User: The target is penicillinase repressor: MEQLSEVQLAFMRALWAQPGSGVTQVKAYLSAEGRELAPTTVATQLSRLEKKGLITHDVDGRQFLYRARVSEAQVQRSVLSRVTEGLFGGDVTALVHQLLDHEQVSAAELADVKRMIEAREAREAKERKPC

The starting antibody Fv, numbered sequentially along its heavy (HC) and light (LC) chains, is: VH: QVQLVQSGAEVKKPGSSVKVSCKASGGDISDYIISWVRQAPGQGLEYLGYIYPFEDYINYNEKFKGRVTITADKSTSTAYMELSSLRSEDTAVYYCARGTQFEPDDDDDDYVWGQGTMVTVSS VL: DVVMTQSPLSLPVTLGQPASISCRSSQSLLSSDGYNYLNWFQQRPGQSPRRLIYKASNRDSGVPDRFSGSGSGTDFTLKISRVEAEDVGVYYCMQDQHDPETFGQGTKLEIK

Modelled complex:
């Protein structure tokens, strides 16, 4: 999957949130996130994302209504894989270390991550127990 | 190089319609913004509307809404502008222009104007 | 609609001297993509317009280095460092950040 720019990811988020959006709806969504783009920029960016195979459209009268062809999870996994391999040499522990060192990580977020680790460990212990 | 070739001059009576064509030679219109602009004698430029033919996305200047119709035929690389209910103040040179394809990482390509089409509305 | 106001509307210039044309918009032309969607066009007598500058400061292909554009937000300027005889014509600014596209009134450049 090709690397997506920050602007292109914003378009994908609009279509994940609002499948079946045309230019007007996508522009409105982006504006609500604080991104004011020219209408022609919105139209041509949607065309470009479709040419990359990331979105597709249905026709309603004369209007294109776009939807994503890839899930948010697929894009998240692809981006994380590239970052892990490119910046951290495939070292997941180094990546996690950098994320936890970040000043903006809240106590609630740390607690959530801890619960996720503990749940995974519990599943692995259960799978190893013979009956 | 891309050239935009417009249909020839027209003389029309008030109340009639005119349809101006704009054909791309040496290029394509499908993935470009095609704008229509007019210029009355001795006056400045006035925007009529545009079309993005790939998705048939159209915008009109509200001043002309209801009288202007913009279309495109991708298979012939031709855009059209039709103005109805003509009045004497619609006498002008009508231009088409092919705008740049937006490429965030690339420079814009040439902005190309047609040669203009004189439309004269006289009683 | 975004109102585009050019100044001056008439600009007599001596050959070889600089010229400067101002364009002000009633709304910001700065997009969230970081570009100002302001264009400058030149129309020589009897010809179709020609784009000189796009995105406020980028010269179009084949435009001489003596033309430059600057500005951001609502205030923009076209400069010609040394006016030549071929520069005679009318200059228009145009915004395409907001629908509908709108033009300035035009500035007629002529040689004294």
């Amino acid at each position: 999957m090709e690397q997506l720019s920050e602007v292109q990811l914003a378009f994908m988020r609009a279509l994940w949130a609002q499948p079946g959006s045309g230019v007007t709806q996508v522009k409105a969504y982006l504006s609500a996130e604080g991104r004011e783009l020219a209408p022609t920029t919105v139209a041509t960016q949607l065309s470009r994302l479709e040419k990359k195979g990331l979105i597709t459209h249905d026709v309603d009268g004369r209007q294109f209504l776009y939807r994503a062809r890839v899930s948010e999870a697929q894009v998240q996994r692809s981006v994380l894989s590239r970052v892990t391999e490119g910046l951290f040499g495939g070292d997941v522990t180094a990546l996690v270390h950098q994320l936890l060192d970040h000043e903006q990580v809240s106590a609630a977020e740390l607690a959530d991550v801890k619960r996720m680790i503990e749940a995974r460990e519990a599943r692995e212990a259960k799978e190893r127990k013979p009956c | 190089q891309v050239q935009l070739v417009q249909s020839g001059a027209e003389v029309k009576k008030p109340g009639s319609s005119v349809k101006v064509s704009c054909k791309a030679s040496g290029g394509d219109i499908s993935d470009y913004i095609i704008s229509w602009v007019r210029q009355a004698p001795g006056q400045g430029l006035e925007y009529l509307g545009y079309i993005y033919p790939f998705e048939d996305y159209i915008n009109y200047n509200e001043k002309f809404k209801g009288r202007v119709t913009i279309t495109a035929d991708k298979s012939t690389s031709t855009a059209y502008m039709e103005l109805s209910s003509l009045r004497s103040e619609d006498t002008a040179v009508y231009y088409c222009a092919r705008g740049t394809q937006f490429e965030p990482d690339d420079d814009d390509d040439d902005y190309v104007w047609g040669q203009g089409t004189m439309v004269t509305v006289s009683s | 609609d975004v109102v585009m106001t050019q100044s001056p509307l008439s600009l007599p210039v001596t050959l070889g001297q600089p010229a400067s044309i101002s364009c002000r918009s009633s709304q910001s032309l700065l997009s969230s993509d970081g570009y100002n969607y302001l264009n400058w066009f030149q129309q020589r007598p009897g010809q179709s317009p020609r784009r000189l500058i796009y995105k406020a400061s980028n010269r179009d292909s084949g435009v001489p280095d003596r033309f430059s554009g600057s500005g951001s937000g609502t205030d923009f300027t076209l400069k010609i460092s040394r006016v030549e005889a071929e520069d005679v014509g009318v200059y228009y600014c145009m915004q395409d950040q907001h629908d509908p596209e709108t033009f300035g009134q035009g500035t007629k450049l002529e040689i004294k």

Advisor: All structures and binding outcomes here are predictions, with no measurements behind them.

User: HC D31 hydrogen-bonds to target S47 and salt-bridges K51, HC Y50 and HC Y57 contact target T40 and V23 respectively, and HC E103 pairs with target R48. What's the verdict on HC D31->P/Y50->L/Y57->F/E103->I?

Advisor: Unfavourable, with weaker predicted binding and no reliable pose. Removing two acids that face basic target residues may be costly, though no single mutation can be blamed.

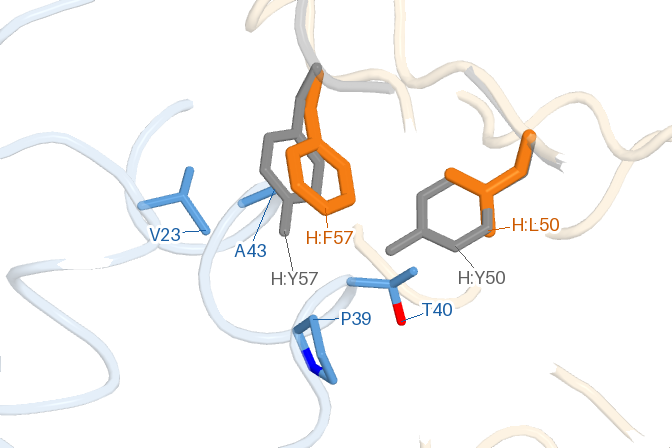
HC Y57->F/Y50->L overlaid on the earlier pose near target V23, P39, T40 and A43, with old side chains gray, new ones orange and target residues blue. The close-ups each come from a single predicted structure, whose polar contacts are dashed; a bond that most other predictions lack is treated as absent in the text.

User: HC Y57 rests on target V23 and HC F102 on target T41; HC Q101 has no steady partner, and LC D96 grazes target A38. With HC Y57->V/Q101->E/F102->N plus LC D96->Y, is the binder predicted to become less sticky?

Advisor: Yes, less sticky in the prediction. Its placement is uncertain, but losing two aromatic rings plausibly weakens packing.

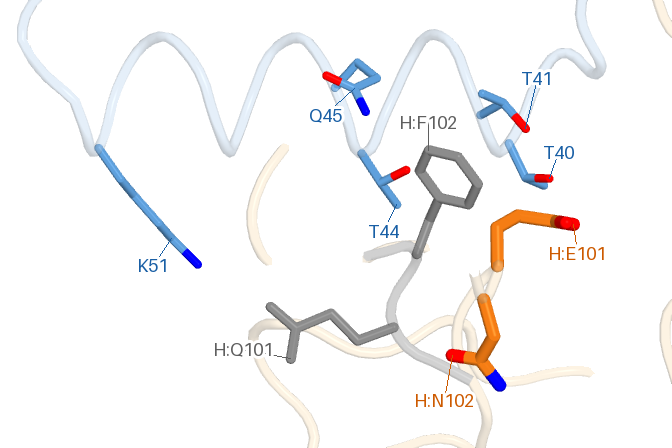
HC Q101->E/F102->N overlaid on the earlier pose near target T40, T41 and T44.

User: HC Y57 contacts target V23, HC E103 pairs with target R48, HC P104 brushes target Q45, and HC D105 lacks a lasting contact. True or false: with HC Y57->H/E103->R/P104->K/D105->S, predicted binding falls below the working design's.

Advisor: True, it is expected to bind less well. No dependable pose emerges, but a more positive loop may repel target R48.

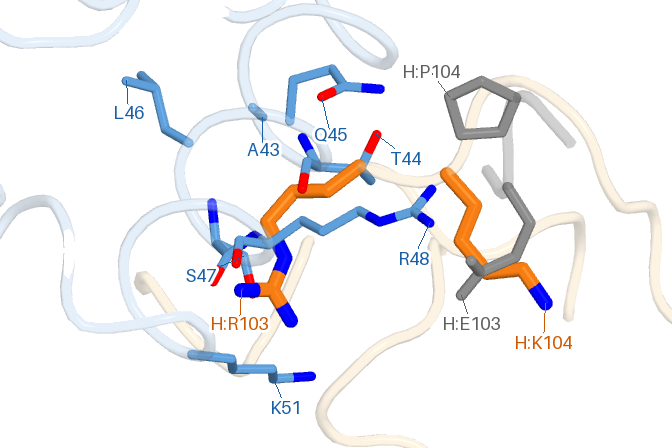
HC E103->R/P104->K overlaid on the earlier pose near target Q45, R48 and K51.

User: HC Y50 meets target T40, while HC E55 lies against target A43 and F64 and hydrogen-bonds to Y66. HC D56 salt-bridges target R62, and LC D96 grazes target A38. What's the verdict on HC Y50->L/E55->W/D56->W plus LC D96->W?

Advisor: Unfavourable, with far weaker predicted binding. Three tryptophans may crowd the interface, although there is no trustworthy pose to confirm it.

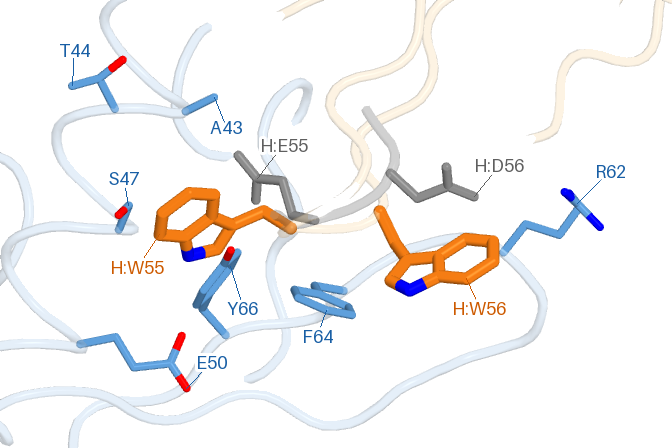
HC E55->W/D56->W with target A43, R62, F64 and Y66.

User: HC Q101, in CDR-H3, has no steady target contact. Does HC Q101->P make the modelled binder less sticky?

Advisor: No, it is predicted to be about equally sticky, so the mutation is not kept. Proline only skims target T44, and the salt bridge from HC D56 to target R62 disappears.

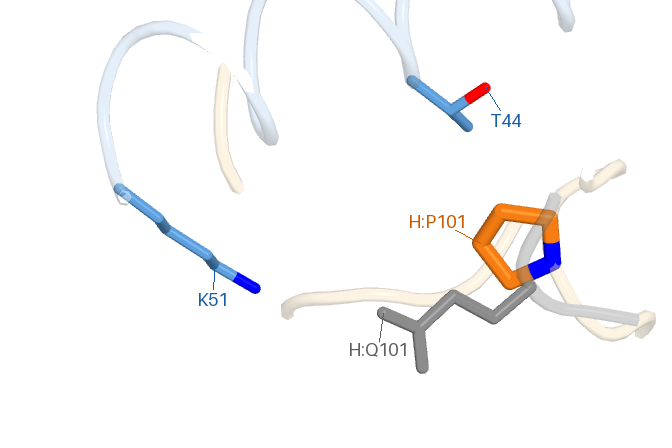
HC Q101->P with target T44 and K51.

User: In CDR-H2, HC Y50 sits against target T40 and HC Y57 against target V23. True or false: HC Y50->K/Y57->P weakens predicted binding.

Advisor: True, it is computed to bind less well, with no settled pose. Both rings are gone, and proline may also distort the loop.

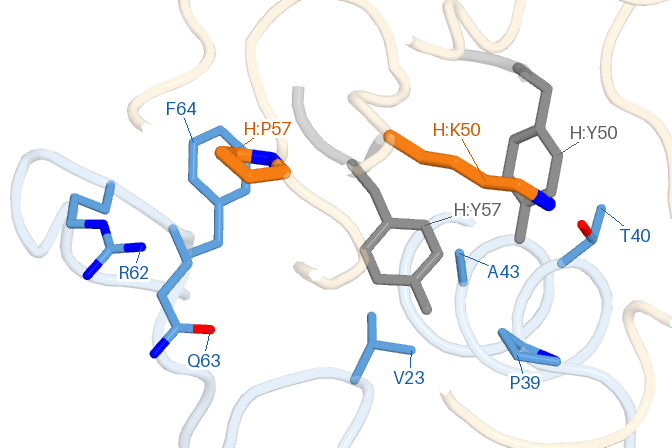
HC Y50->K/Y57->P with target V23, P39, T40 and A43.

User: HC E55 contacts target A43, F64 and Y66, HC F102 meets target T41, HC E103 pairs with target R48, and HC D108 has no stable partner. What's the verdict on HC E55->A/F102->W/E103->D/D108->E?

Advisor: Unfavourable, with weaker predicted binding. Tryptophan may fit poorly beside target T41, but four simultaneous changes and an uncertain pose leave the cause open.

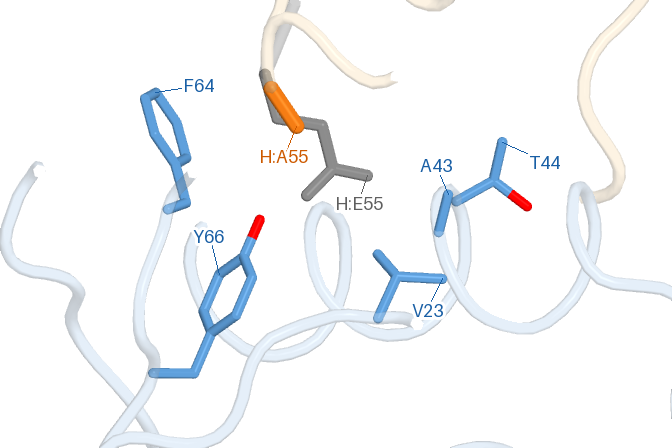
HC E55->A with target A43, F64 and Y66.

User: LC Q97, in CDR-L3, leans on target A38. With LC Q97->K, is the binder expected to become less sticky?

Advisor: Yes, far less sticky by prediction, with no reliable placement. A positive charge may be unwelcome against this small nonpolar residue, in a target loop that also carries R35.

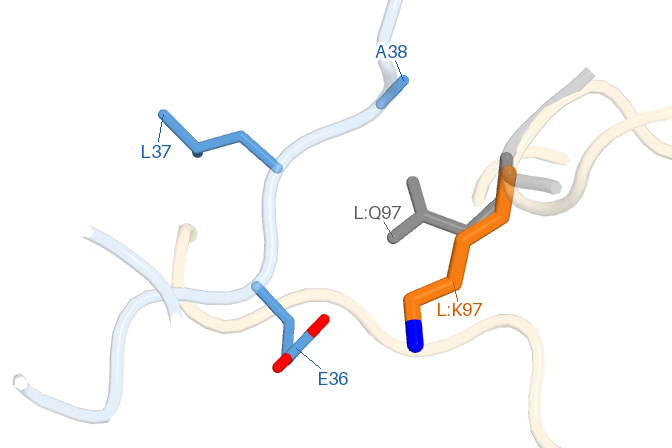
LC Q97->K overlaid on the earlier pose near target E36, L37 and A38.

User: HC F54 presses against target S47 and F64; HC E55 contacts target A43 and F64 and hydrogen-bonds to Y66. True or false: with HC F54->A/E55->A, predicted binding drops.

Advisor: False; it is predicted to bind far better and becomes the working design. Both alanines only brush the old partners, while HC D56 trades its salt bridge with target R62 for packing against F64. Smaller side chains may let CDR-H2 settle more comfortably, though neither mutation earns the credit alone.

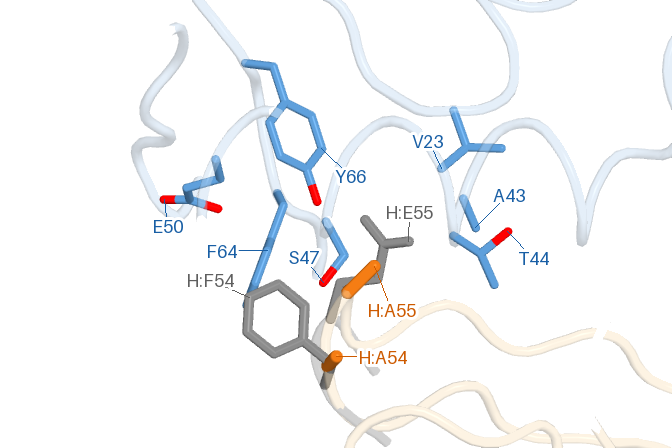
HC F54->A/E55->A with target A43, S47, F64 and Y66.

User: HC D56 now rests on target F64. What's the verdict on HC D56->N?

Advisor: Favourable: predicted binding improves, and the mutation is kept. Asparagine still contacts target F64 and adds a hydrogen bond to the backbone of target R62. Its amide can donate a hydrogen bond where aspartate cannot, and being neutral probably suits the neighbouring ring.

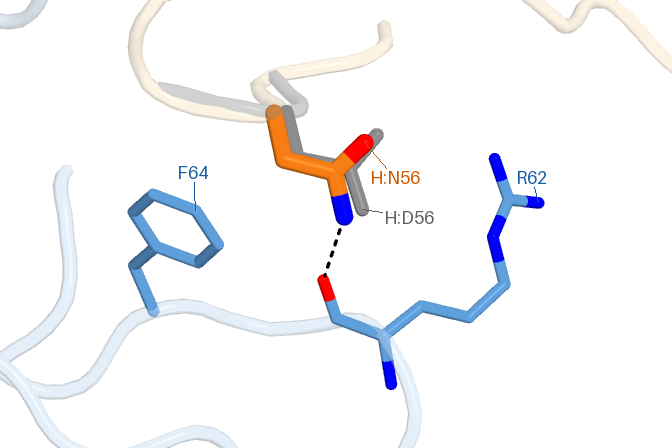
HC D56->N with target R62 and F64.

User: HC Y57 now spans target V23, P39 and A43. Does HC Y57->L make the modelled binder less sticky?

Advisor: Yes, it is predicted to be less sticky, so tyrosine stays. Leucine reaches target V23 and P39 but loses A43. Gains elsewhere, including a hydrogen bond from HC D31 to target S47, do not compensate, suggesting that the broad ring covers this patch better.

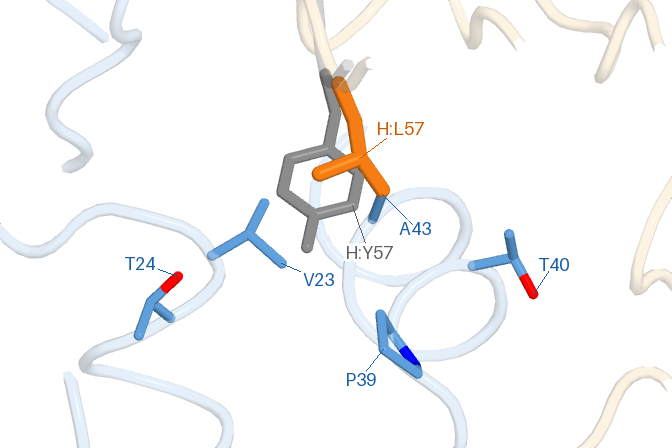
HC Y57->L with target V23, P39 and A43.

User: HC D110, in CDR-H3, makes no lasting target contact. True or false: HC D110->E lowers predicted binding.

Advisor: False; it is expected to bind about as well, and aspartate stays. Glutamate keeps the charge and likewise finds no partner, which probably explains the tie.

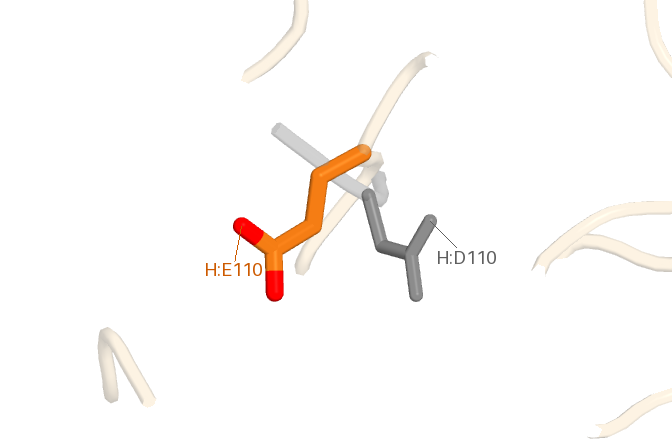
HC D110->E, with no target residue close enough to draw.

User: HC Q101 now touches and hydrogen-bonds to target T40, while HC E103 has no steady partner. LC S31 hydrogen-bonds to the backbone of target E36, and LC Q97 meets target A38. What's the verdict on HC Q101->P/E103->D plus LC S31->D/Q97->M?

Advisor: Favourable: predicted binding improves, and all four enter the working design. HC P101 sits against target T44, and HC D103 hydrogen-bonds to target Q45 and salt-bridges R48. LC D31 contacts target L37, while LC M97 stretches across target E36, L37 and A38.

Elsewhere, HC D31 gains a salt bridge with target R48, LC D33 gains one with target R35, and HC A55 meets target A43, though HC F102 loses contact with target R48. Better charge pairing and methionine's flexible, nonpolar reach may both help. Credit cannot be divided, although HC Q101->P alone is neutral in the starting design.

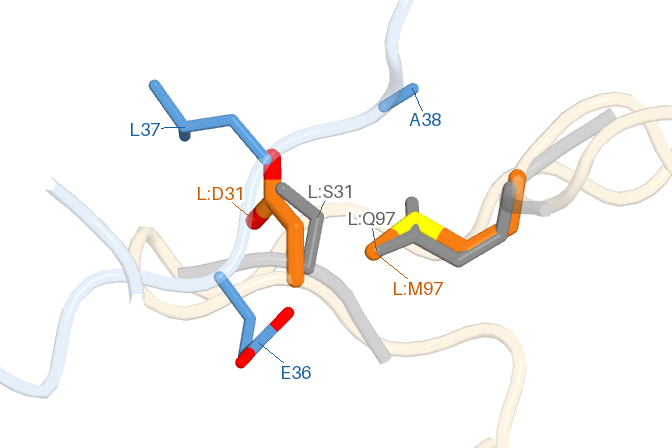
LC S31->D/Q97->M with target E36, L37 and A38.

User: HC P104 just grazes target Q45. With HC P104->L, is the binder predicted to become less sticky?

Advisor: No, about equally sticky in the prediction, so proline stays. Leucine reaches target V7, L37 and T41, and HC D103 adds a backbone hydrogen bond with target Q45. The contacts do not explain the lack of improvement.

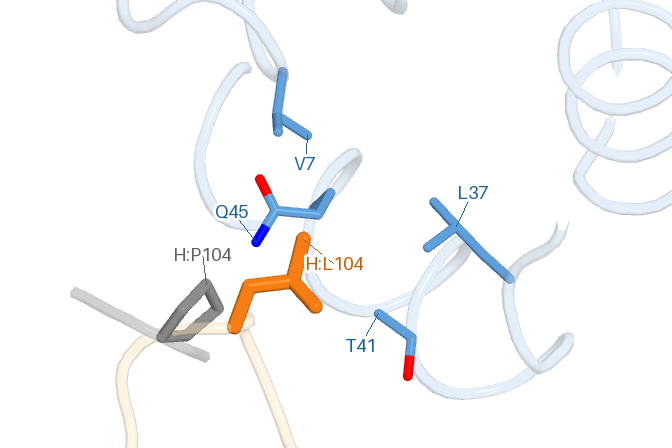
HC P104->L with target V7, L37, T41 and Q45.

User: HC Y52 lies along target helix residues A43, T44 and S47. True or false: with HC Y52->F, predicted binding falls short of the working design's.

Advisor: False; computed binding is about the same, and tyrosine is retained. Phenylalanine covers the same residues, so the hydroxyl seems dispensable, although HC D31 loses its salt bridge with target R48 and LC D31 leaves target L37.

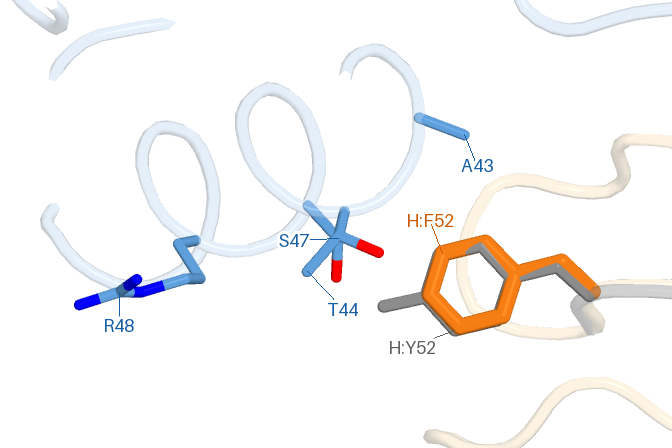
HC Y52->F with target A43, T44, S47 and R48.

User: Which design is best overall?

Advisor: The one carrying HC F54->A/E55->A/D56->N/Q101->P/E103->D and LC S31->D/Q97->M. It is predicted to bind far better than the start, with moderate confidence in its interface.

Its sequence is: VH: QVQLVQSGAEVKKPGSSVKVSCKASGGDISDYIISWVRQAPGQGLEYLGYIYPAANYINYNEKFKGRVTITADKSTSTAYMELSSLRSEDTAVYYCARGTPFDPDDDDDDYVWGQGTMVTVSS VL: DVVMTQSPLSLPVTLGQPASISCRSSQSLLDSDGYNYLNWFQQRPGQSPRRLIYKASNRDSGVPDRFSGSGSGTDFTLKISRVEAEDVGVYYCMQDMHDPETFGQGTKLEIK

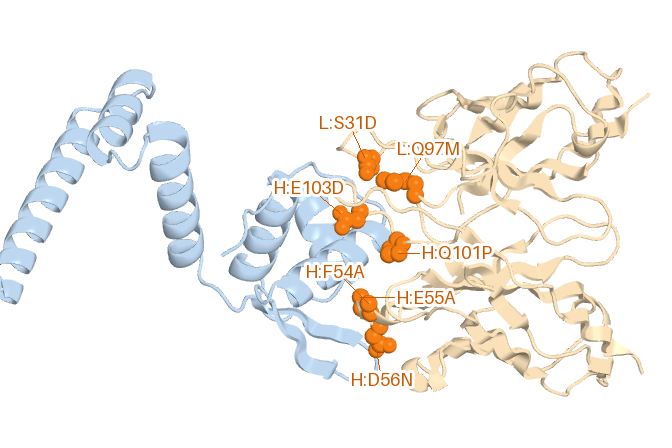
The final complex, with the target pale blue, the binder pale orange and side chains that differ from the start as orange spheres.

User: What does this target want from a binder?

Advisor: In CDR-H2, the predictions favour aromatic rings at HC 52, against the target helix, and HC 57, over target V23, P39 and A43. Between them, they favour alanines together at HC 54 and 55, and a neutral hydrogen-bond donor at HC 56 beside target R62 and F64.

The best model also meets target R48, K51 and R35 with acids at HC 31, HC 103 and LC 33, and covers the target's E36 to A38 loop with methionine at LC 97, though these features are not tested separately.

The predictions argue against lysine at LC 97 and leucine at HC 57. Less certainly, because those mutations come in groups, they discourage tryptophans at HC 55 and 56 and positive charges at HC 103 and 104.